Scientist: A lysine stands out on this target, its positive charge bordering a patch of leucine, methionine and isoleucine side chains. The protein is the surface-adhesin protein E-like domain-containing protein from Cedecea neteri, and the design is a 90-residue minibinder.

The target sequence is MKRALILSVLLLLSGCAKPVKQPEPRPTGMIKIMEDKDVTTYISMLSVALYQGNPHLRQFYLINNYVKPSLMSEKENLFVRSSRAINVVNCERPERSVFDRVYLSELYGEGKVVAKKDPIGQWQTFPQDSVAGLIQKMVCAIDPALLKDASLKETRKAWMD

The starting binder is MDYGKRYYDDFTDGFGKLFKLLRRLDDEAFDEVAERFERLILRFFRKFRRLLKEVPFLDEEEKRRKFEEFRREVERAQEELERLLRRKAS

Co-folded model of the target and the binder:
């Protein structure tokens, strides 16, 4: 009986198997900047703005997609699939600040907020040969006249959708 | 650790310029080229980090040759992508 049930289930799956779900496409405006076996990190191009109106400080979102979902609440069946955090880099020195990290139930910083971590927004230096150094070069290359002030409500809401 | 600083600055400055161009594309044009831009970033960042790990085992002439080869390879790839981005923006 068990073997017959197993064979029937396998035959049904083989005969009626759905196509393998394609990976979700990268959302428009997101650029993969780092990828390893556990995490893929994206920068959101449209999130780049001036921090507090300062042309030497660039604020942007970094999004982490996790290869393996992490169970956050077994009772609620909540998993973390991605995170989103605010980053600010100084265009004149190799330093950055990270704050307002949220963990989300879907890839690319989408879905429900399942956890929040309030990191201390202190300035920390980074090595030149790090991903942070590349990010600094990219966001600091944009003419500040083309950037909005991150303190504007409309700029901040663009990334919560 | 001064080795490669100029080369690092040059190639990351090049990606900064490309990032600025990419940011100006409409959604369709962006979707056509974004993966190529991403692959170049990952490729050359990995190559550069490998070069840095080789530095302790190279004499000065070998260091210069390898970093100049890296510079030329990156420059050629970045110029090719820049031409594509400018066509898509027009």
């Amino acid at each position: 009986m068990k073997r017959a049930l197993i064979l029937s289930v396998l035959l049904l799956l083989s005969g009626c198997a759905k196509p393998v779900k394609q990976p979700e496409p990268r959302p428009t405006g997101m650029i993969k900047i780092m990828e390893d076996k556990d995490v893929t990190t994206y920068i959101s191009m449209l999130s780049v703005a001036l921090y507090q109106g300062n042309p030497h400080l660039r604020q942007f979102y970094l999004i982490n997609n996790y290869v393996k979902p992490s169970l956050m609440s077994e009772k609620e069946n909540l998993f973390v699939r991605s995170s989103r955090a605010i980053n600010v880099v100084n265009c004149e020195r190799p330093e950055r600040s990270v704050f307002d990290r949220v963990y989300l139930s879907e890839l690319y910083g989408e879905g429900k907020v399942v956890a929040k971590k309030d990191p201390i927004g202190q300035w920390q230096t980074f090595p030149q040969d790090s991903v942070a150094g590349l990010i600094q070069k990219m966001v600091c290359a944009i003419d500040p006249a083309l950037l909005k002030d991150a303190s504007l409500k409309e700029t901040r809401k663009a990334w919560m959708d | 650790m001064d080795y490669g600083k100029r080369y690092y600055d040059d190639f990351t400055d090049g990606f900064g310029k490309l990032f600025k161009l990419l940011r100006r594309l409409d959604d369709e044009a962006f979707d056509e080229v974004a993966e190529r831009f991403e692959r170049l970033i990952l490729r050359f960042f990995r190559k550069f980090r490998r070069l840095l790990k080789e530095v302790p085992f190279l004499d000065e002439e070998e260091k210069r040759r390898k970093f100049e080869e890296f510079r030329r390879e990156v420059e050629r790839a970045q110029e090719e992508l820049e031409r594509l981005l400018r066509r898509k923006a027009s």

Colleague: That is the target's Lys137, and the binder lays its first two helices across the patch beside it. All structures and outcomes here are computed, so experiments might show something different.

Scientist: Were the binder to carry T12S, in helix 1, how would it fare against the starting design?

Colleague: Likely far worse. The binder's Thr12 rests against the target's Leu134 and Lys137 and hydrogen-bonds to the lysine. Serine keeps the hydroxyl but lacks the methyl group, which may matter in these surroundings. No reliable binding arrangement emerges to confirm that, and the starting design stays.

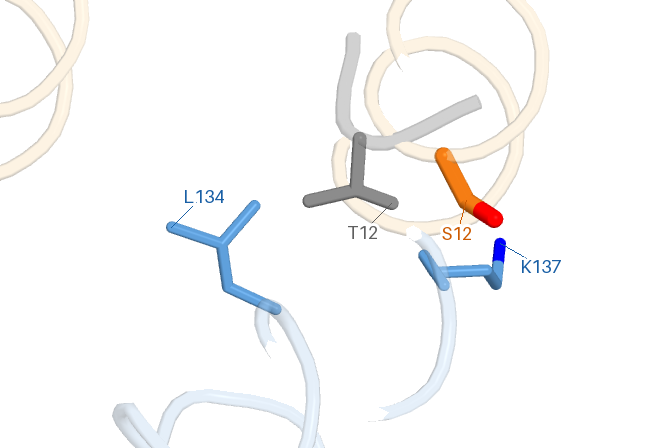
T12S, laid onto the earlier design's pose, with the old side chain gray, the new one orange, and target Leu134 and Lys137 blue. The close-ups each come from a single predicted structure, whose polar contacts are dashed; the description keeps to bonds found in a majority of the models.

Scientist: Should I expect D13W, next door, to leave binding intact or change it?

Colleague: Expect a change for the worse. The binder's Asp13 forms a salt bridge with the target's Lys137. Tryptophan gives up that charge pairing and finds no lasting partner, which probably explains the decline. Asp13 remains.

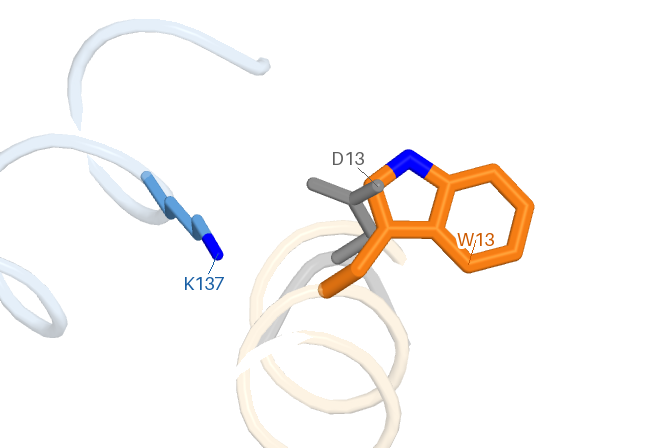
D13W with the target's Lys137.

Scientist: Which way does E38D, in helix 2, shift affinity?

Colleague: Downward, by prediction. The binder's Glu38 pairs with the target's Arg26, hydrogen-bonds to the backbone of Lys32, and lies against Ile31 and Lys32. Aspartate, one carbon shorter, keeps all but the Ile31 contact. The binder also shifts, gaining backbone bonds to the target's Thr28 while losing contacts with Asp129, Ser130 and Leu134. Reach seems to matter as well as charge, and Glu38 is kept.

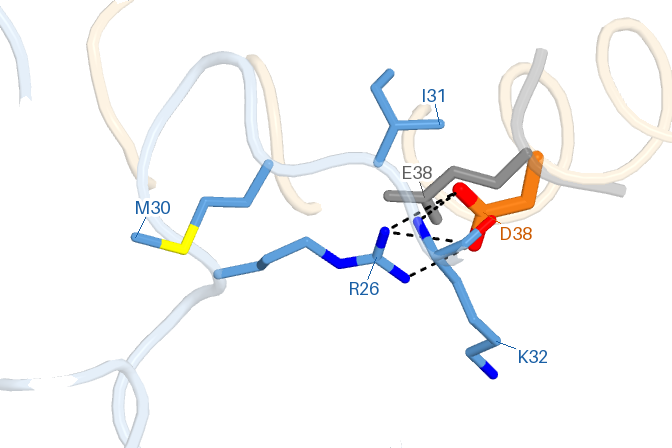
E38D with the target's Arg26, Met30, Ile31 and Lys32.

Scientist: True or false: the Y8Q candidate, altered in helix 1, binds less tightly than the starting design.

Colleague: True, it is predicted to bind far less tightly. The binder's Tyr8 lies on the target's loop residues Gln128 and Asp129, and hydrogen-bonds to the backbone of Gln128, Ser130 and Leu134. With glutamine, the binder cannot be placed with confidence. A flexible polar side chain is apparently a poor substitute for a broad ring, so the mutation is dropped.

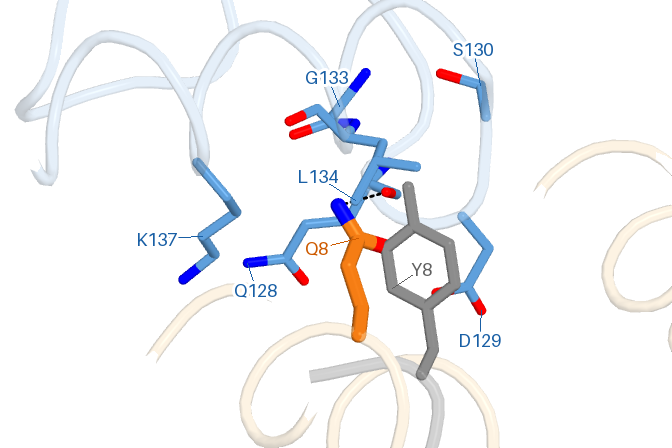
Y8Q with target residues including Gln128, Asp129, Ser130 and Leu134.

Scientist: Does Y8F retain, exceed or fall short of the starting design's binding?

Colleague: It is predicted to exceed it. Phenylalanine loses tyrosine's hydrogen bonds but keeps the ring against the target's Gln128 and Asp129. Elsewhere, binder Phe15 and Ile41 now meet target Leu134, and binder Phe48 reaches Asp129 as binder Arg49 and Leu52 lose their hold on it. Taken with Y8Q, this suggests the ring is the useful part, and that removing the hydroxyl lets nearby hydrophobic groups settle in. Y8F becomes the best design so far.

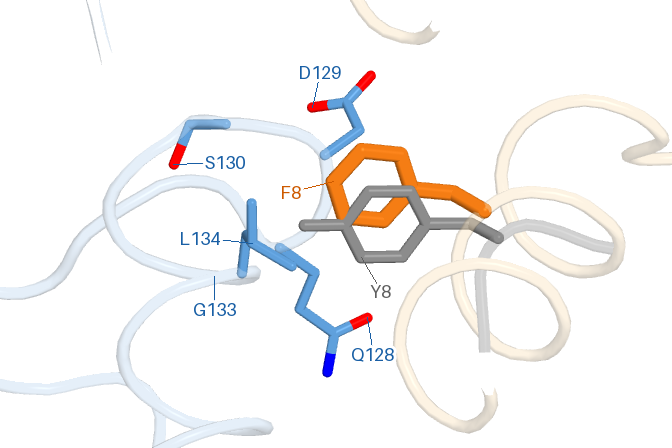
Y8F with the target's Gln128, Asp129, Ser130, Gly133 and Leu134.

Scientist: If that design also carries A34T, in helix 2, how does it fare?

Colleague: Likely far worse. The binder's Ala34 only grazes the target's Ile31, yet threonine leaves no convincing complex. Perhaps there is too little room for a branched side chain, and threonine also suits a helix less well. Alanine stays.

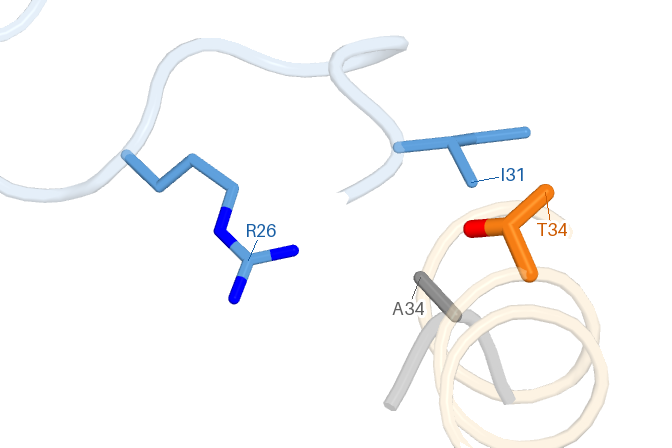
A34T with the target's Arg26 and Ile31.

Scientist: Should I expect D26T, in the loop between those helices, to preserve binding or change it?

Colleague: Expect it to become much worse. Neither the binder's Asp26 nor the threonine holds a steady contact with the target. Binder Phe19 loses touch with target Ile43, but the contacts don't really explain so large a drop. Asp26 is kept.

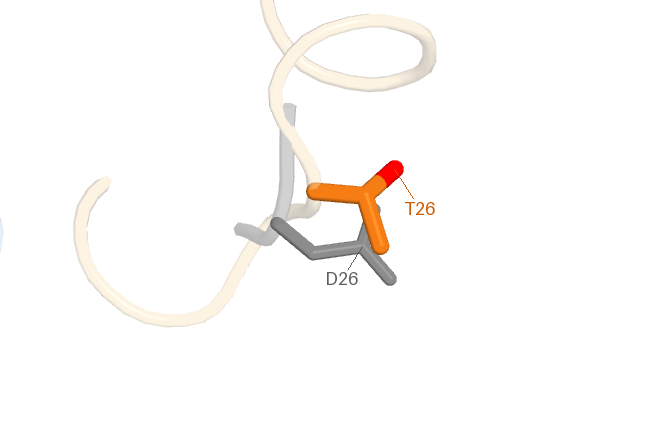
D26T, with the old binder laid onto the new pose and no target residue near enough to draw.

Scientist: Predict how T12S shifts affinity with Phe8 in the binder.

Colleague: Upward; affinity is expected to rise. In this background, the binder's Thr12 leans on the target's Leu134 and no longer engages Lys137, whereas Ser12 sits against Lys137. The same mutation fares far worse alongside Tyr8, so its effect seems to depend on position 8, a helical turn away, possibly through how the helix seats itself. The best design so far now carries Y8F and T12S.

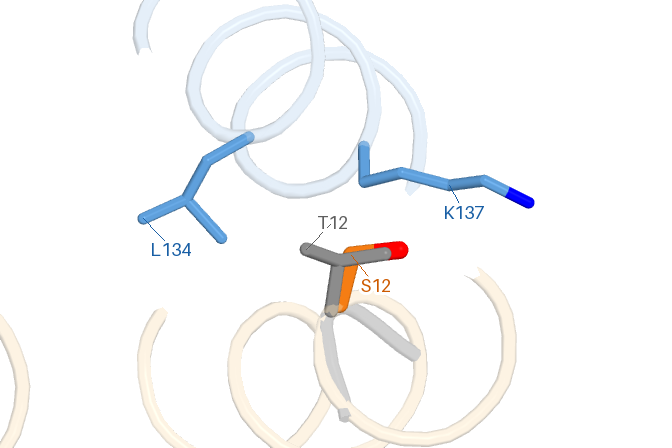
T12S with the target's Leu134 and Lys137.

Scientist: True or false: adding L52K, in helix 2, makes binding less tight.

Colleague: False; predicted binding is roughly equal. The binder's Leu52 just brushes the target's Asp129, and lysine makes a salt bridge with it. At the edge of an interface, such a pair may gain little over contact with water. The mutation is not adopted.

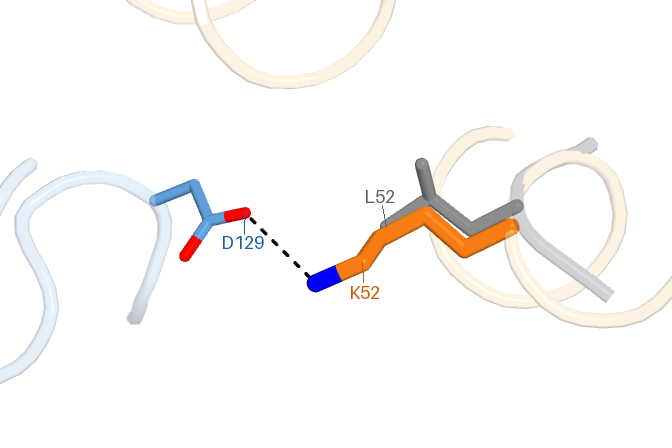
L52K with the target's Asp129.

Scientist: Does F30L, also in helix 2, match, exceed or fall short of the best design so far?

Colleague: It falls far short in the prediction. The binder's Phe30 spans the target's Thr28, Gly29, Ile31 and Met45, and with leucine no dependable placement emerges. Leucine is hydrophobic too, but probably cannot cover that surface as a flat ring does. Phe30 stays.

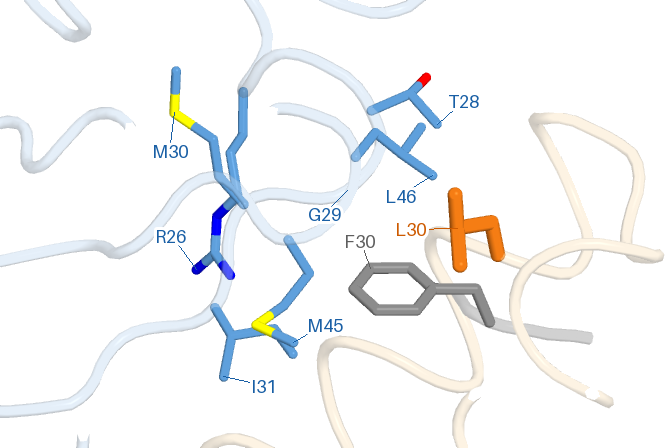
F30L with target residues including Thr28, Gly29, Ile31 and Met45.

Scientist: Were the binder to carry F48Y, farther along that helix, how would it compare?

Colleague: Likely on par. The binder's Phe48 rests on the target's Asp129, and tyrosine does the same while adding a hydrogen bond. Binder Lys5 also gains a backbone hydrogen bond to target Gln128, and binder Asp9 a salt bridge to Lys137. These polar links may only repay the cost of shedding water, and Phe48 remains.

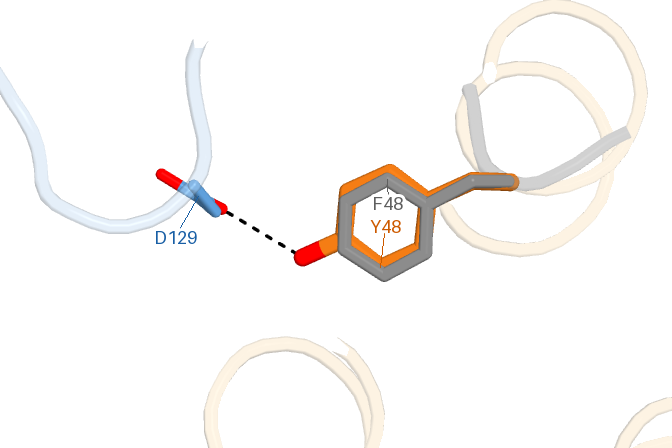
F48Y with the target's Asp129.

Scientist: Should I expect L42Q, in helix 2, to leave binding as it is?

Colleague: No, expect a large change for the worse. The binder's Leu42 nestles against the target's Lys32 and Met34, whereas glutamine only skims Lys32 and Glu35. Binder Phe19 also loses target Val139, and binder Asp31 its hydrogen bond to target Thr28, although the Asp9 salt bridge to Lys137 appears again. The methionine and the lysine's carbon chain seem to need a nonpolar partner, so leucine is kept.

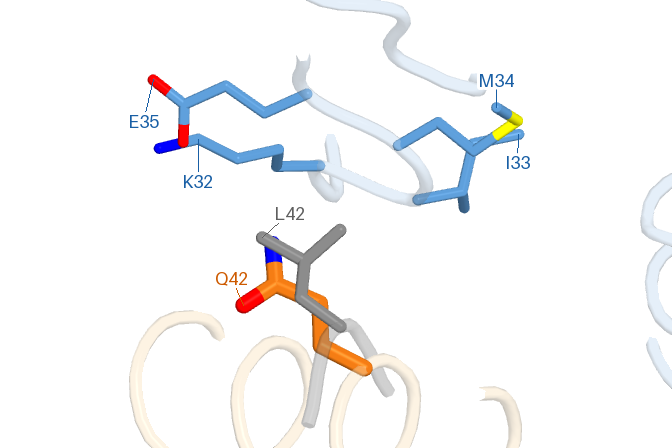
L42Q with the target's Lys32, Ile33, Met34 and Glu35.

Scientist: In which direction does A34T move affinity now that the binder has Ser12?

Colleague: Downward; it is predicted to drop sharply. The binder's Ala34 here lightly touches the target's Arg26 and Ile31, and threonine again gives no trustworthy arrangement. Ser12 does not rescue this mutation, and it is set aside.

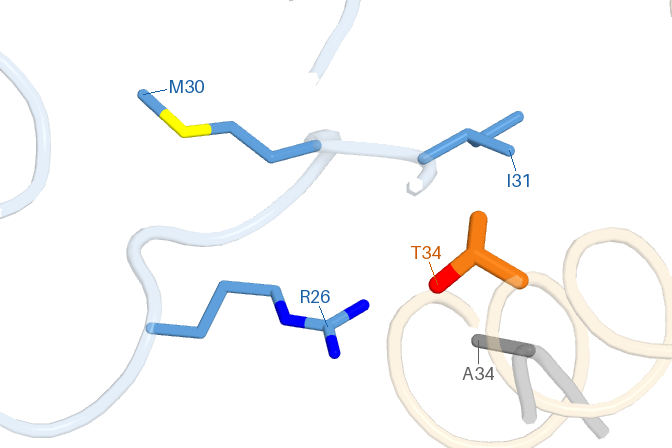
A34T with the target's Arg26, Met30 and Ile31.

Scientist: True or false: the K20E candidate, altered in helix 1, binds less tightly than the best design so far.

Colleague: False; modelled binding is about the same. The binder's Lys20 lies against the target's Ala141 and Ile142, and glutamate keeps the Ile142 contact. Neither partner is charged, which may be why reversing the charge matters little. Lys20 remains.

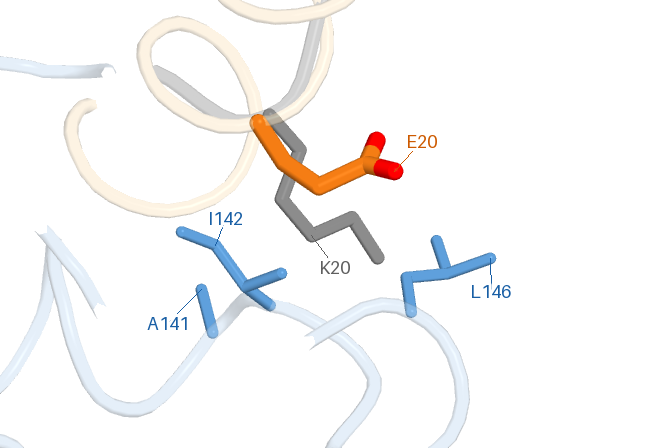
K20E with the target's Ala141, Ile142 and Leu146.

Scientist: Does A34Y retain, exceed or fall short of the binding of the best design so far?

Colleague: It falls short, by a wide predicted margin. Where the binder's Ala34 fits beside the target's Arg26 and Ile31, tyrosine leaves the binder's position uncertain. Both threonine and tyrosine fare badly, which suggests that alanine's faint contacts conceal a tight space. Ala34 stays.

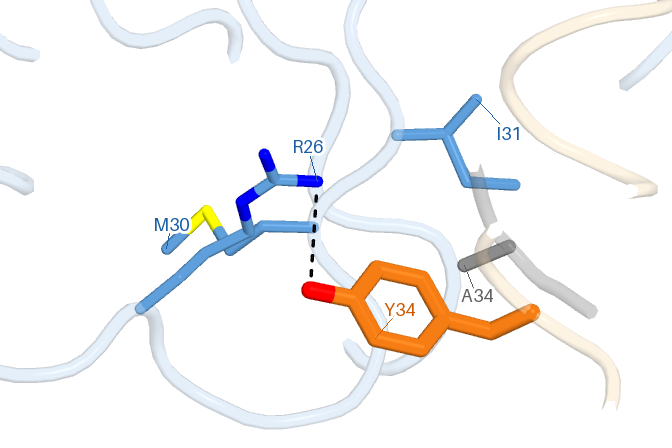
A34Y with the target's Arg26, Met30 and Ile31.

Scientist: Which design is best overall?

Colleague: The one carrying Y8F and T12S. It is predicted to be far better than the start, with a confidently modelled interface.

Its sequence is MDYGKRYFDDFSDGFGKLFKLLRRLDDEAFDEVAERFERLILRFFRKFRRLLKEVPFLDEEEKRRKFEEFRREVERAQEELERLLRRKAS

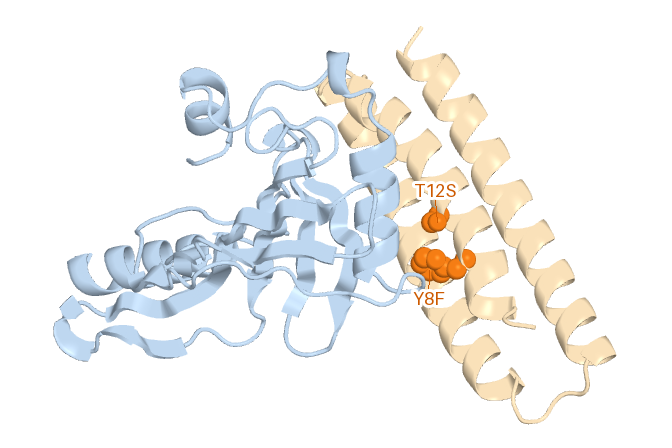
The final complex, with the target pale blue, the binder pale orange, and the binder's Phe8 and Ser12 side chains as orange spheres.

Scientist: What does this target want from a binder?

Colleague: The predictions favor broad nonpolar cover. The binder's Phe15, Phe19, Phe37, Ile41 and Phe45 lie over the target's helix around Leu134 and Met138, though none of them is varied here. Among the binder positions that are, they favor phenylalanine at 8 against the target's Gln128 and Asp129, phenylalanine at 30 over Ile31 and Met45, and leucine at 42 against Lys32 and Met34. They also favor two acids on the binder, Asp13 for the target's Lys137 and the longer Glu38 for its Arg26. Serine is preferred at binder position 12 with Phe8, but not with Tyr8.

They argue against enlarging the binder's Ala34, putting glutamine at 8 or 42, shrinking Phe30 or Glu38, and replacing Asp13 with tryptophan or the loop's Asp26 with threonine. Extra polar links to the target's Asp129, or a reversed charge at binder position 20, bring no clear predicted gain.